What VH and VL side chains do against a phage tail protein: a step-by-step walkthrough

Target, phage tail protein from Enterobacteriaceae (possibly one domain of it): MAWGIQTWDANGNANNYGINPVNVVGTFRLNKNQITGDYKFTVPLGCKLDVMPVSLNFAFDTTARRRFVISGGTVSVKDGAGYYGVDADQASEVFCLVIAVRV
Starting antibody Fv, VH then VL: VH: EVQLVESGGGLVQPGGSLRLSCAASGFDIYYSVTHWVRQAPGKGLEWVASIPPPVGETSYADSVKGRFTISADTSKNTAYLQMNSLRAEDTAVYYCARIGPSDDDDDDSELKYYWGQGTLVTVSS VL: DIQMTQSPSSLSASVGDRVTITCRASQSIDDALAWYQQKPGSAPSLLIYSASTLGSGVPSRFSGSRSGTDFTLTISSLQPEDFATYYCQQRLSTPIWTFGQGTKVEIK

Co-folded model of the target and the binder:
Amino acid sequence: MAWGIQTWDANGNANNYGINPVNVVGTFRLNKNQITGDYKFTVPLGCKLDVMPVSLNFAFDTTARRRFVISGGTVSVKDGAGYYGVDADQASEVFCLVIAVRV
Amino acid sequence: EVQLVESGGGLVQPGGSLRLSCAASGFDIYYSVTHWVRQAPGKGLEWVASIPPPVGETSYADSVKGRFTISADTSKNTAYLQMNSLRAEDTAVYYCARIGPSDDDDDDSELKYYWGQGTLVTVSS
Amino acid sequence: DIQMTQSPSSLSASVGDRVTITCRASQSIDDALAWYQQKPGSAPSLLIYSASTLGSGVPSRFSGSRSGTDFTLTISSLQPEDFATYYCQQRLSTPIWTFGQGTKVEIK
């Protein structure tokens, strides 16, 4: 399922000029404090994967950290301990969208 | 090479103060959590305190809250443990430790564990 | 807070024996567990990280495994240099660490 915004003019013709919709190729969910996991997806021709975690609640009491490593069609969840300021997130409960981005 | 070197231990009377230093080389403490861990003679390892990078909150074991303060000077790549109101039960070897990424970015899945050699603090009359 | 319950507190074994040491976490820590060896007068030395990954330069007779919140350190064939105290450590709750109380392994 792709997500994005579709707009139309008064005649019903699409007019999304300058909007590039992204394709969601899959989803997965991570539990609070989860710091491992491998999630595999089909990569569309000419694309690479990215991941968009979306918070499922407002529990800010975890100190555990996780990071994502993407290799080909695999999104890996890895321990983020000691990764501050750059590549790691709190290990909160999240719903992750996996999106295809043109290369 | 990553190194952590503790200094500042010694003999002090109860109620006294000491400041321990943990000098880091081979990585930038701005991007990692520095921990202090102590071991009383004949006892196990006890976590004492930690300081994350500038945006994070310091944390302390209940046994030292209100008496010890952990801090860092990123320009000197050094963390500190200020120990006040020292008690006999604070006698221990104090280690600094870090978990963080390797400087070899090609293997970003690997976490590295670093410990200093320890510095002895003796609190006795 | 995450509690680590390590057992046994001590054990005696002969050279060549298979030795197992366990730690149980009070809640899930995923694979965020390390095992250390400590000899008298020395700093702890890393054996296993991420529950089952062997540290650099560590002999292959050491191994780690996980089943849920139960973690096991195994020495497949005990050597004379393996008498030491062993600690487990959780680090899921950064910046807070928790150690097991230790297991002293004695030869004989």
């Amino acid at each position: 399922m792709a997500w994005g915004i579709q707009t139309w003019d008064a005649n019903g013709n699409a007019n999304n000029y300058g909007i590039n919709p992204v394709n969601v190729v899959g989803t997965f969910r991570l539990n609070k404090n989860q710091i491992t996991g491998d999630y595999k997806f089909t990569v569309p021709l000419g694309c690479k994967l990215d991941v968009m975690p979306v918070s499922l609640n407002f529990a800010f009491d975890t100190t555990a950290r996780r990071r994502f490593v993407i290799s080909g069609g695999t999104v890996s969840v890895k321990d983020g301990a000691g990764y501050y300021g750059v590549d790691a997130d709190q290990a909160s409960e999240v719903f992750c969208l996996v999106i295809a981005v043109r290369v | 090479e990553v190194q952590l070197v503790e200094s500042g231990g010694g003999l002090v009377q109860p109620g006294g103060s000491l400041r321990l230093s943990c000098a880091a080389s081979g990585f930038d403490i701005y991007y990692s959590v520095t921990h202090w861990v102590r071991q009383a003679p004949g006892k196990g390892l006890e976590w004492v305190a930690s300081i994350p990078p500038p945006v994070g909150e310091t944390s302390y074991a209940d046994s030292v809250k209100g008496r010890f303060t952990i801090s860092a000077d990123t320009s000197k790549n050094t963390a500190y443990l200020q120990m006040n109101s020292l008690r006999a039960e604070d006698t221990a070897v104090y280690y600094c430790a870090r978990i963080g990424p390797s400087d070899d970015d090609d293997d970003d899945s690997e976490l590295k564990y670093y410990w200093g050699q320890g510095t002895l603090v003796t609190v006795s009359s | 807070d995450i509690q680590m319950t390590q057992s046994p507190s001590s054990l005696s074994a002969s050279v060549g024996d298979r030795v197992t040491i366990t730690c149980r976490a009070s809640q899930s820590i995923d694979d965020a567990l390390a095992w250390y060896q400590q000899k008298p007068g020395s700093a702890p030395s890393l054996l296993i990280y991420s529950a089952s990954t062997l540290g650099s330069g560590v002999p292959s007779r050491f191994s780690g495994s996980r089943s849920g919140t139960d973690f096991t350190l195994t020495i497949s064939s005990l050597q004379p240099e393996d008498f030491a105290t062993y600690y487990c450590q959780q680090r899921l709750s950064t910046p807070i660490w928790t150690f097991g109380q230790g297991t002293k392994v004695e030869i004989k």

Residues are numbered sequentially along each chain shown, not by an antibody scheme. Structures and verdicts alike are computed; nobody has measured whether any of these designs binds.

The site on the target combines strand residues (Arg65, Arg67, Val69, Lys78, Asp79) with loops around Asn33 to Ile35, Thr62 to Ala64 and Gly80 to Gly85. In the starting model, VH Val33, Pro52 and Pro53 pack on target Tyr84, while VH Pro101 and Leu111 reach Tyr83. On the other side, VL Arg91 forms a salt bridge with Asp79, Leu92 sits on Asn33, Ile35 and Ala64, and Thr94 hydrogen-bonds to Thr63. Each step below changes the baseline, meaning the best design so far.

1. The mutation is VH Asp108→Tyr, in CDR-H3. Asp108 only grazes target Arg67 and Val69. The calculation sees no real difference, so the baseline keeps Asp108. Tyr108 does pack on Val69, as a larger aromatic side chain can, but it also gives up a negative charge near Arg67. Those two effects may offset each other.

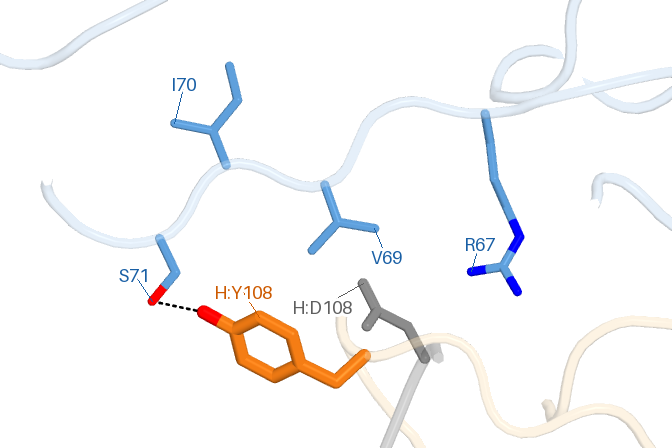
VH Asp108→Tyr near target Arg67 and Val69, with the old side chain in gray, the new one in orange and target residues in blue. Here and below, any dashes link polar atoms that lie close in one sampled model; the discussion ignores those that don't recur across predictions.

2. Four mutations come together: VH Ile99→Leu and Leu111→His in CDR-H3, and VL Leu92→Phe and Thr94→Ser in CDR-L3. Ile99 brushes Ala81 and Gly82, Leu111 packs on Asp79 and Tyr83, Leu92 covers Asn33, Ile35 and Ala64, and Thr94 hydrogen-bonds to Thr63 and packs on Ala81. The set is strongly disfavored by the calculation, and the baseline stands. The model finds no trustworthy pose, so there are no new contacts to read and no single culprit to name.

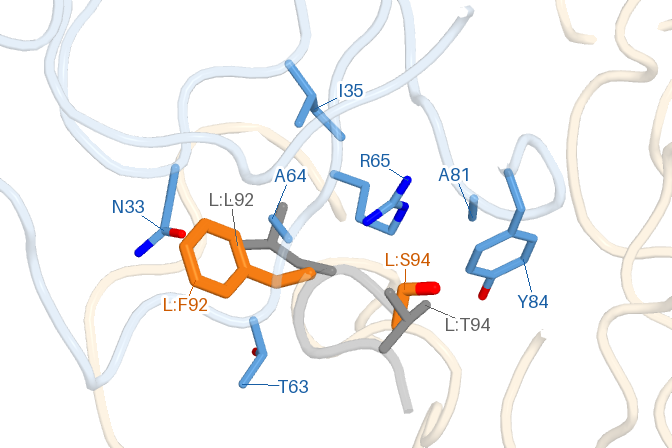
VL Leu92→Phe and Thr94→Ser, drawn with target residues including Asn33, Ile35, Thr63 and Ala64.

3. This step combines VH Tyr31→Phe and Ser32→Ala (CDR-H1), VH Gly100→Lys (CDR-H3) and VL Leu92→Gln. The three VH residues make only light contact along Gly82 to Tyr84 and at Ala81; Leu92 packs on Asn33, Ile35 and Ala64. The modelled interaction gets weaker, and none of the four is kept. Again no reliable pose emerges. Polar Gln is a poorer match than Leu for Ile35 and Ala64, which may contribute, but the step cannot isolate it.

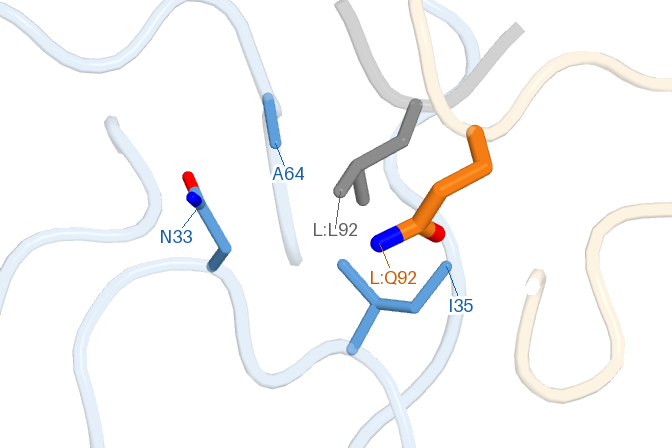
VL Leu92→Gln beside target Asn33, Ile35 and Ala64.

4. The mutations are VH Tyr31→Ile, VH Pro52→Gly (CDR-H2), VH Glu110→Asp and VL Pro95→Tyr. Pro52 packs on Tyr84 and Pro95 on Thr63, while Tyr31 and Glu110 make light contact with Gly82 to Tyr84 and with Arg67. Taken together, they leave the prediction about where it was, and the baseline is unchanged. Gly52 holds no steady contact, and the other three newcomers only graze the target. Val33 and Pro53 also pack on Tyr84 in the baseline, which may cushion the loss of Pro52.

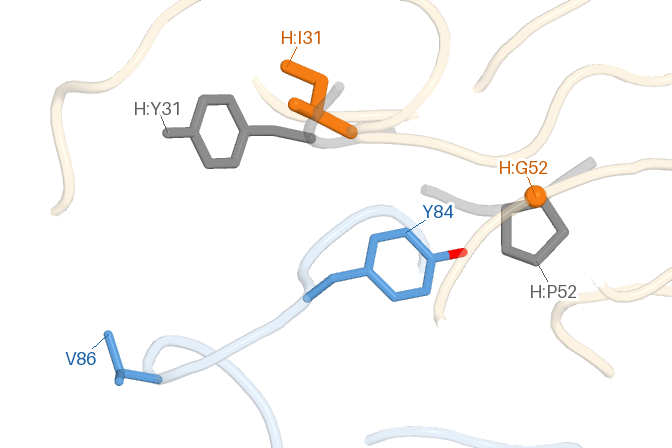
VH Tyr31→Ile and Pro52→Gly around target Tyr84.

5. Two VL mutations are paired: Asp30→Ser in CDR-L1 and Thr94→Ala in CDR-L3. Asp30 hydrogen-bonds to Thr36 and to the backbone of Ile35 and Thr36. Thr94 hydrogen-bonds to Thr63 through both its backbone and its side chain. The verdict is a tie, so neither is adopted. Ser30 now bonds to the backbone of Asn33, Ala94 has no steady contact, and neighboring Asp31 gains a hydrogen bond to Thr36. These replacement bonds may compensate for those lost.

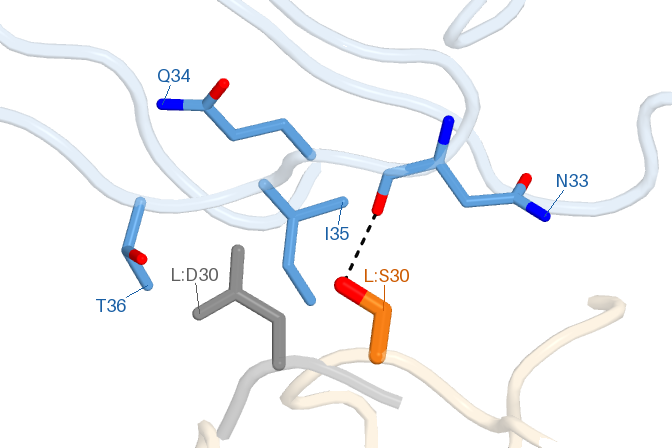
VL Asp30→Ser near target Asn33, Ile35 and Thr36.

6. A single mutation, VH Ser32→Tyr in CDR-H1. Ser32 merely brushes Gly82. This one is favored by the calculation, and Tyr32 joins the baseline. The new side chain packs on Tyr83, and VH Val55 now packs on Tyr84. The likely reason is size and aromaticity: Tyr offers a broad face to an aromatic neighbor that small, polar Ser cannot cover.

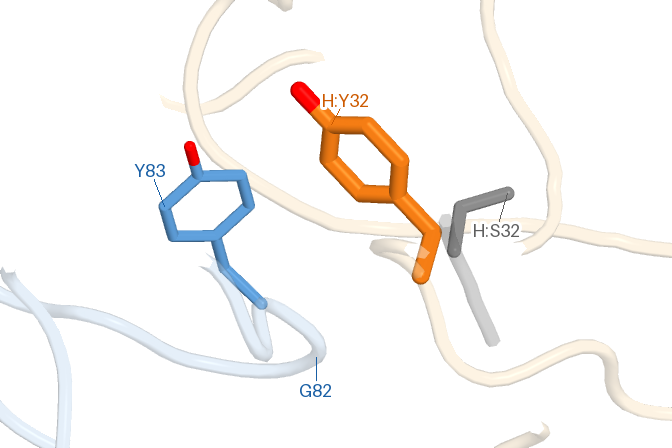
VH Ser32→Tyr beside target Gly82 and Tyr83.

7. VL Leu92→Ile is tested alone. In the current baseline, Leu92 packs on Asn33 and Ala64. The calculation rates the two about equally, and Leu92 stays. Ile92 packs on Asn33, Ile35 and Ala64, and its backbone bonds to the backbone of Ala64. Those extra contacts bring no predicted gain; the two side chains are similar in size and greasiness, which fits a tie.

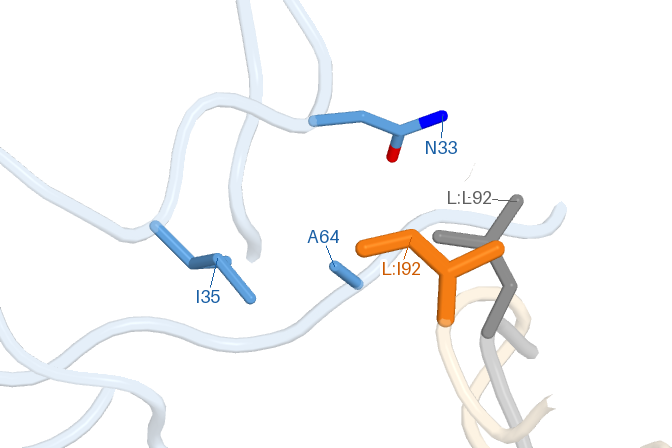
VL Leu92→Ile against target Asn33, Ile35 and Ala64.

8. The mutations are VH Tyr32→Met, VH Asp107→Met, VH Leu111→Lys and VL Leu92→Phe. Tyr32 packs on Tyr83, Leu111 on Asp79, and Leu92 on Asn33 and Ala64; Asp107 has no steady contact. The modelled interaction gets much weaker, so the baseline holds. With no dependable pose, the contacts cannot explain the drop. Losing the aromatic ring at VH 32 is one plausible contributor among four changes.

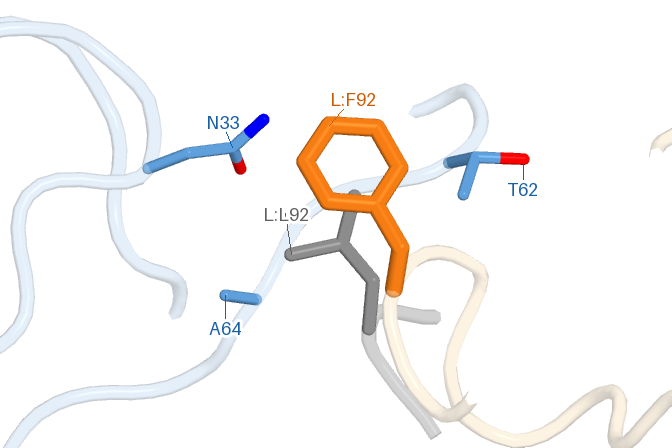
VL Leu92→Phe, laid onto the earlier design's pose, with target Asn33, Thr62 and Ala64.

9. Here VL Leu92→Phe stands alone, replacing a Leu that packs on Asn33 and Ala64. The prediction barely moves, and Leu92 is retained. Phe92 packs on the same two residues plus Ile35. Either hydrophobic side chain seems to suit this patch, so Phe92 by itself probably does not account for the large drop in step 8.

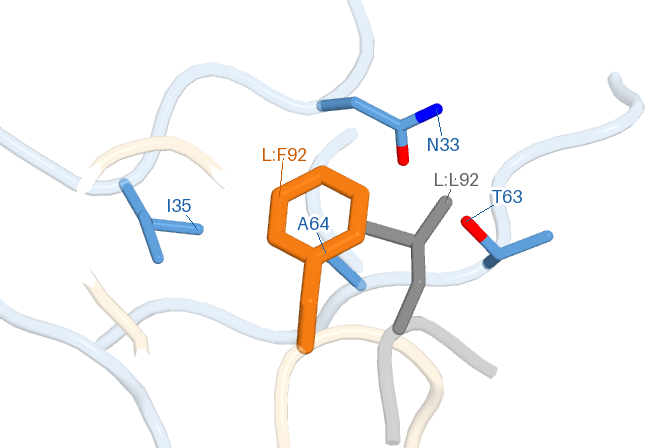
VL Leu92→Phe against target Asn33, Ile35 and Ala64.

10. Two mutations are made, VH Ser109→Gly in CDR-H3 and VL Ala32→Phe in CDR-L1. Neither original residue has a steady contact with the target. The pair is favored by the calculation, and both enter the baseline. Phe32 packs on Ile35 and Ala64, while Gly109 only skims Arg67 and Lys78. VH Ile99 also gains packing on Ala81, and VL Leu92 a backbone bond to Ala64. A large hydrophobic ring meeting Ile35 and Ala64 is the likeliest reason, though the two mutations are not separated.

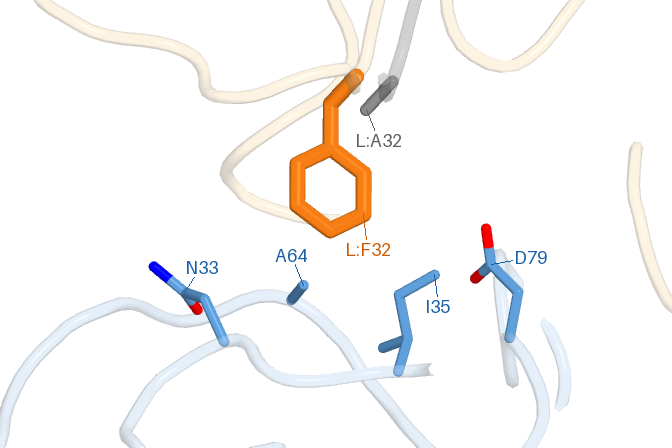
VL Ala32→Phe beside target Ile35 and Ala64.

11. The set is VH Pro52→Asn, VH Glu110→Asp, VL Arg91→Tyr and VL Thr94→Asn. Pro52 packs on Tyr84, Arg91 forms the salt bridge with Asp79, Thr94 packs on Arg65, and Glu110 has no steady contact. The group is disfavored by the calculation, leaving the baseline intact. Asn52 and Tyr91 gain hydrogen bonds to Tyr84 and Asp79, but Pro54 and Val55 of VH lose their packing on Tyr84. Swapping a positive charge for a neutral ring opposite Asp79 may also cost something.

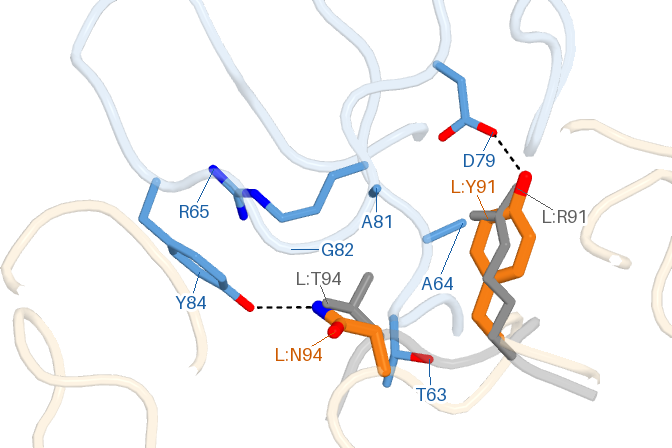
VL Arg91→Tyr and Thr94→Asn, with target residues including Asp79 and Arg65.

12. Four mutations again: VH Tyr32→Asn, Gly100→Asp and Gly109→Ser, with VL Phe32→Ala. Tyr32 packs on Tyr83 and Phe32 on Ile35 and Ala64; the two glycines make only light contact. The modelled interaction weakens sharply, and none is carried forward. Asn32 shifts to Gly82, and Ala32 only grazes Ile35 and Asp79. Ser109 gains a hydrogen bond to Lys78, which does not rescue the set. Losing two aromatic side chains at once is a likely factor.

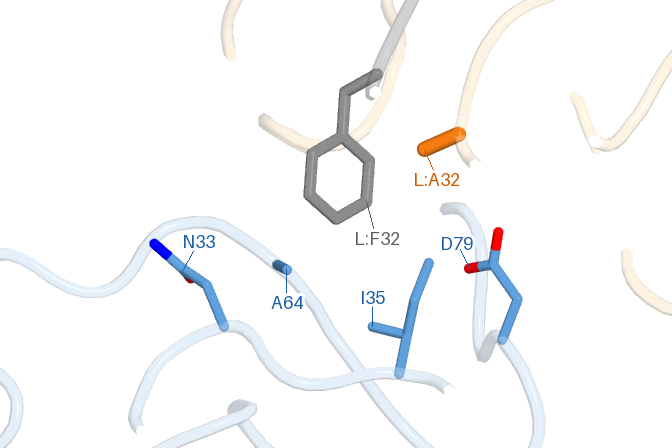
VL Phe32→Ala near target Ile35, Ala64 and Asp79.

13. Two CDR-H1 neighbors change, VH Tyr32→Asn and Val33→Pro. Tyr32 packs on Tyr83; Val33 packs on Gly82 and Tyr84, and its backbone bonds to that of Gly82. The pair is heavily disfavored, and the baseline remains. Asn32 still packs on Tyr83, but Pro33 barely meets Gly82. Proline has no backbone N–H to offer, and the backbone bond is indeed gone, a reasonable suspect even though the mutations are paired.

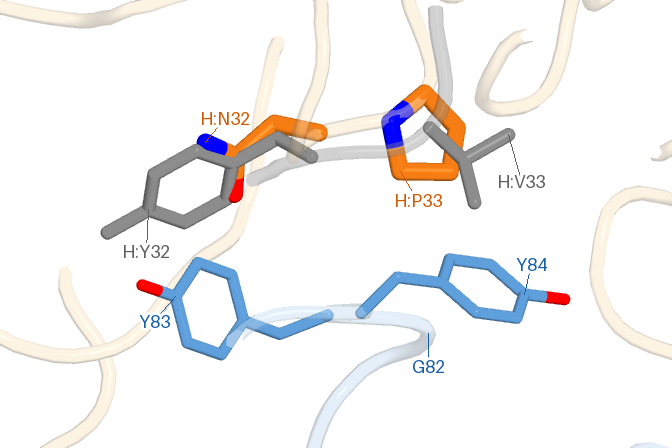
VH Tyr32→Asn and Val33→Pro with target Gly82, Tyr83 and Tyr84.

14. VL Leu92→Phe is joined by VL Thr94→Tyr. In this baseline the backbone of Leu92 bonds to that of Ala64, and Thr94 packs on Arg65. The modelled interaction gets weaker, so both originals stay. The backbone of Phe92 bonds to Thr63 instead, Tyr94 packs on Gly82, and VL Ser93 loses its packing on Thr62. Two larger side chains so close together may disturb this loop.

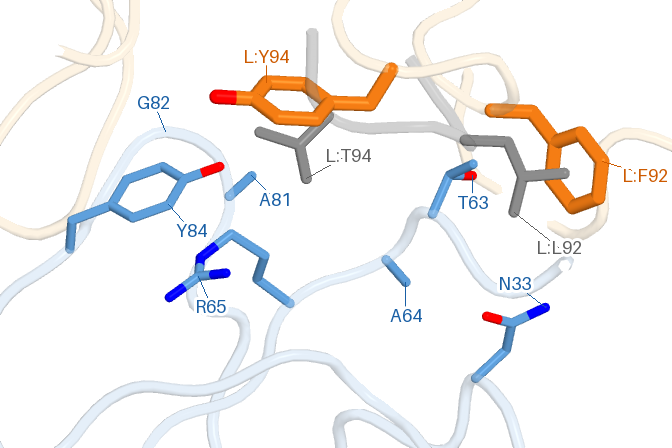
VL Leu92→Phe and Thr94→Tyr around target Thr63, Ala64, Arg65 and Gly82.

15. The mutations are VH Tyr30→Glu, VH Ser102→Asp, VL Ser93→Tyr and VL Pro95→Gly. Ser93 packs on Thr62; the other three have no steady contact. The calculation favors the set, and all four are adopted. Tyr93 packs on both Thr62 and Thr63, and the side chain of Thr94 bonds to the backbone of Thr63. Glu30, Asp102 and Gly95 still touch nothing steadily. The greater reach of Tyr93 fits the gain, but no variant isolates it.

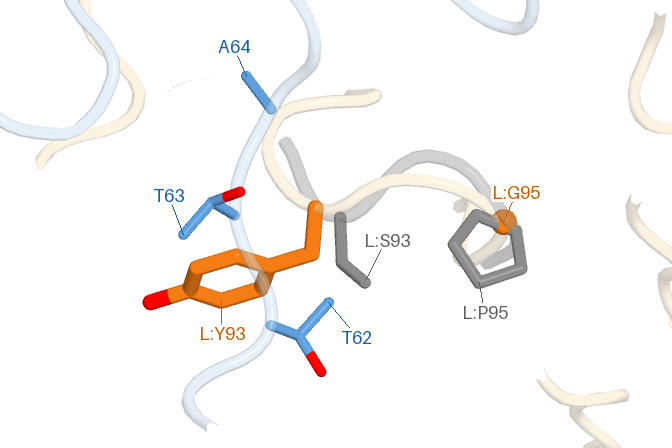
VL Ser93→Tyr and Pro95→Gly beside target Thr62, Thr63 and Ala64.

The design from step 15 is the overall best, predicted to be far better than the start. It carries Glu30, Tyr32, Asp102 and Gly109 in VH, and Phe32, Tyr93 and Gly95 in VL.

Final design, VH then VL: VH: EVQLVESGGGLVQPGGSLRLSCAASGFDIEYYVTHWVRQAPGKGLEWVASIPPPVGETSYADSVKGRFTISADTSKNTAYLQMNSLRAEDTAVYYCARIGPDDDDDDDGELKYYWGQGTLVTVSS VL: DIQMTQSPSSLSASVGDRVTITCRASQSIDDFLAWYQQKPGSAPSLLIYSASTLGSGVPSRFSGSRSGTDFTLTISSLQPEDFATYYCQQRLYTGIWTFGQGTKVEIK

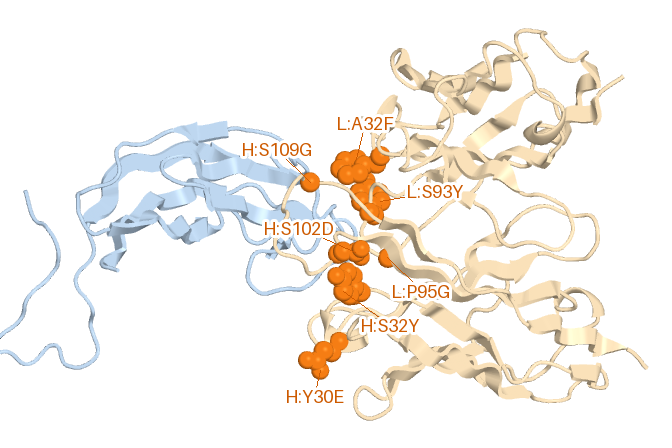
The whole final complex, with the target in pale blue, the binder in pale orange and the side chains that differ from the start as orange spheres.

What does this target want from a binder? For Tyr83 and Tyr84, the predictions favor an aromatic side chain at VH 32, the clearest lesson because Ser32→Tyr was tested alone. They also favor keeping Val33, with Pro52, Pro53 and Val55 around Tyr84, although Pro52→Gly was tolerated within a neutral set.

For Ile35 and Ala64, they favor a hydrophobic VL 92, where Leu, Ile and Phe score alike when swapped singly, and probably Phe at VL 32. Tyr at VL 93 looks helpful beside Thr62 and Thr63. Thr94 is a sensible default, though Ala was tolerated there alongside another change.

Opposite Asp79, the positive charge of VL Arg91 is worth keeping, and in the final model VH Asp107 pairs in the same way with Arg67. The predictions advise caution with Pro at VH 33, Asn or Met at VH 32, His or Lys at VH 111, and paired bulky changes at VL 92 and 94. Each of those appeared only in combination, so treat them as warnings rather than rules.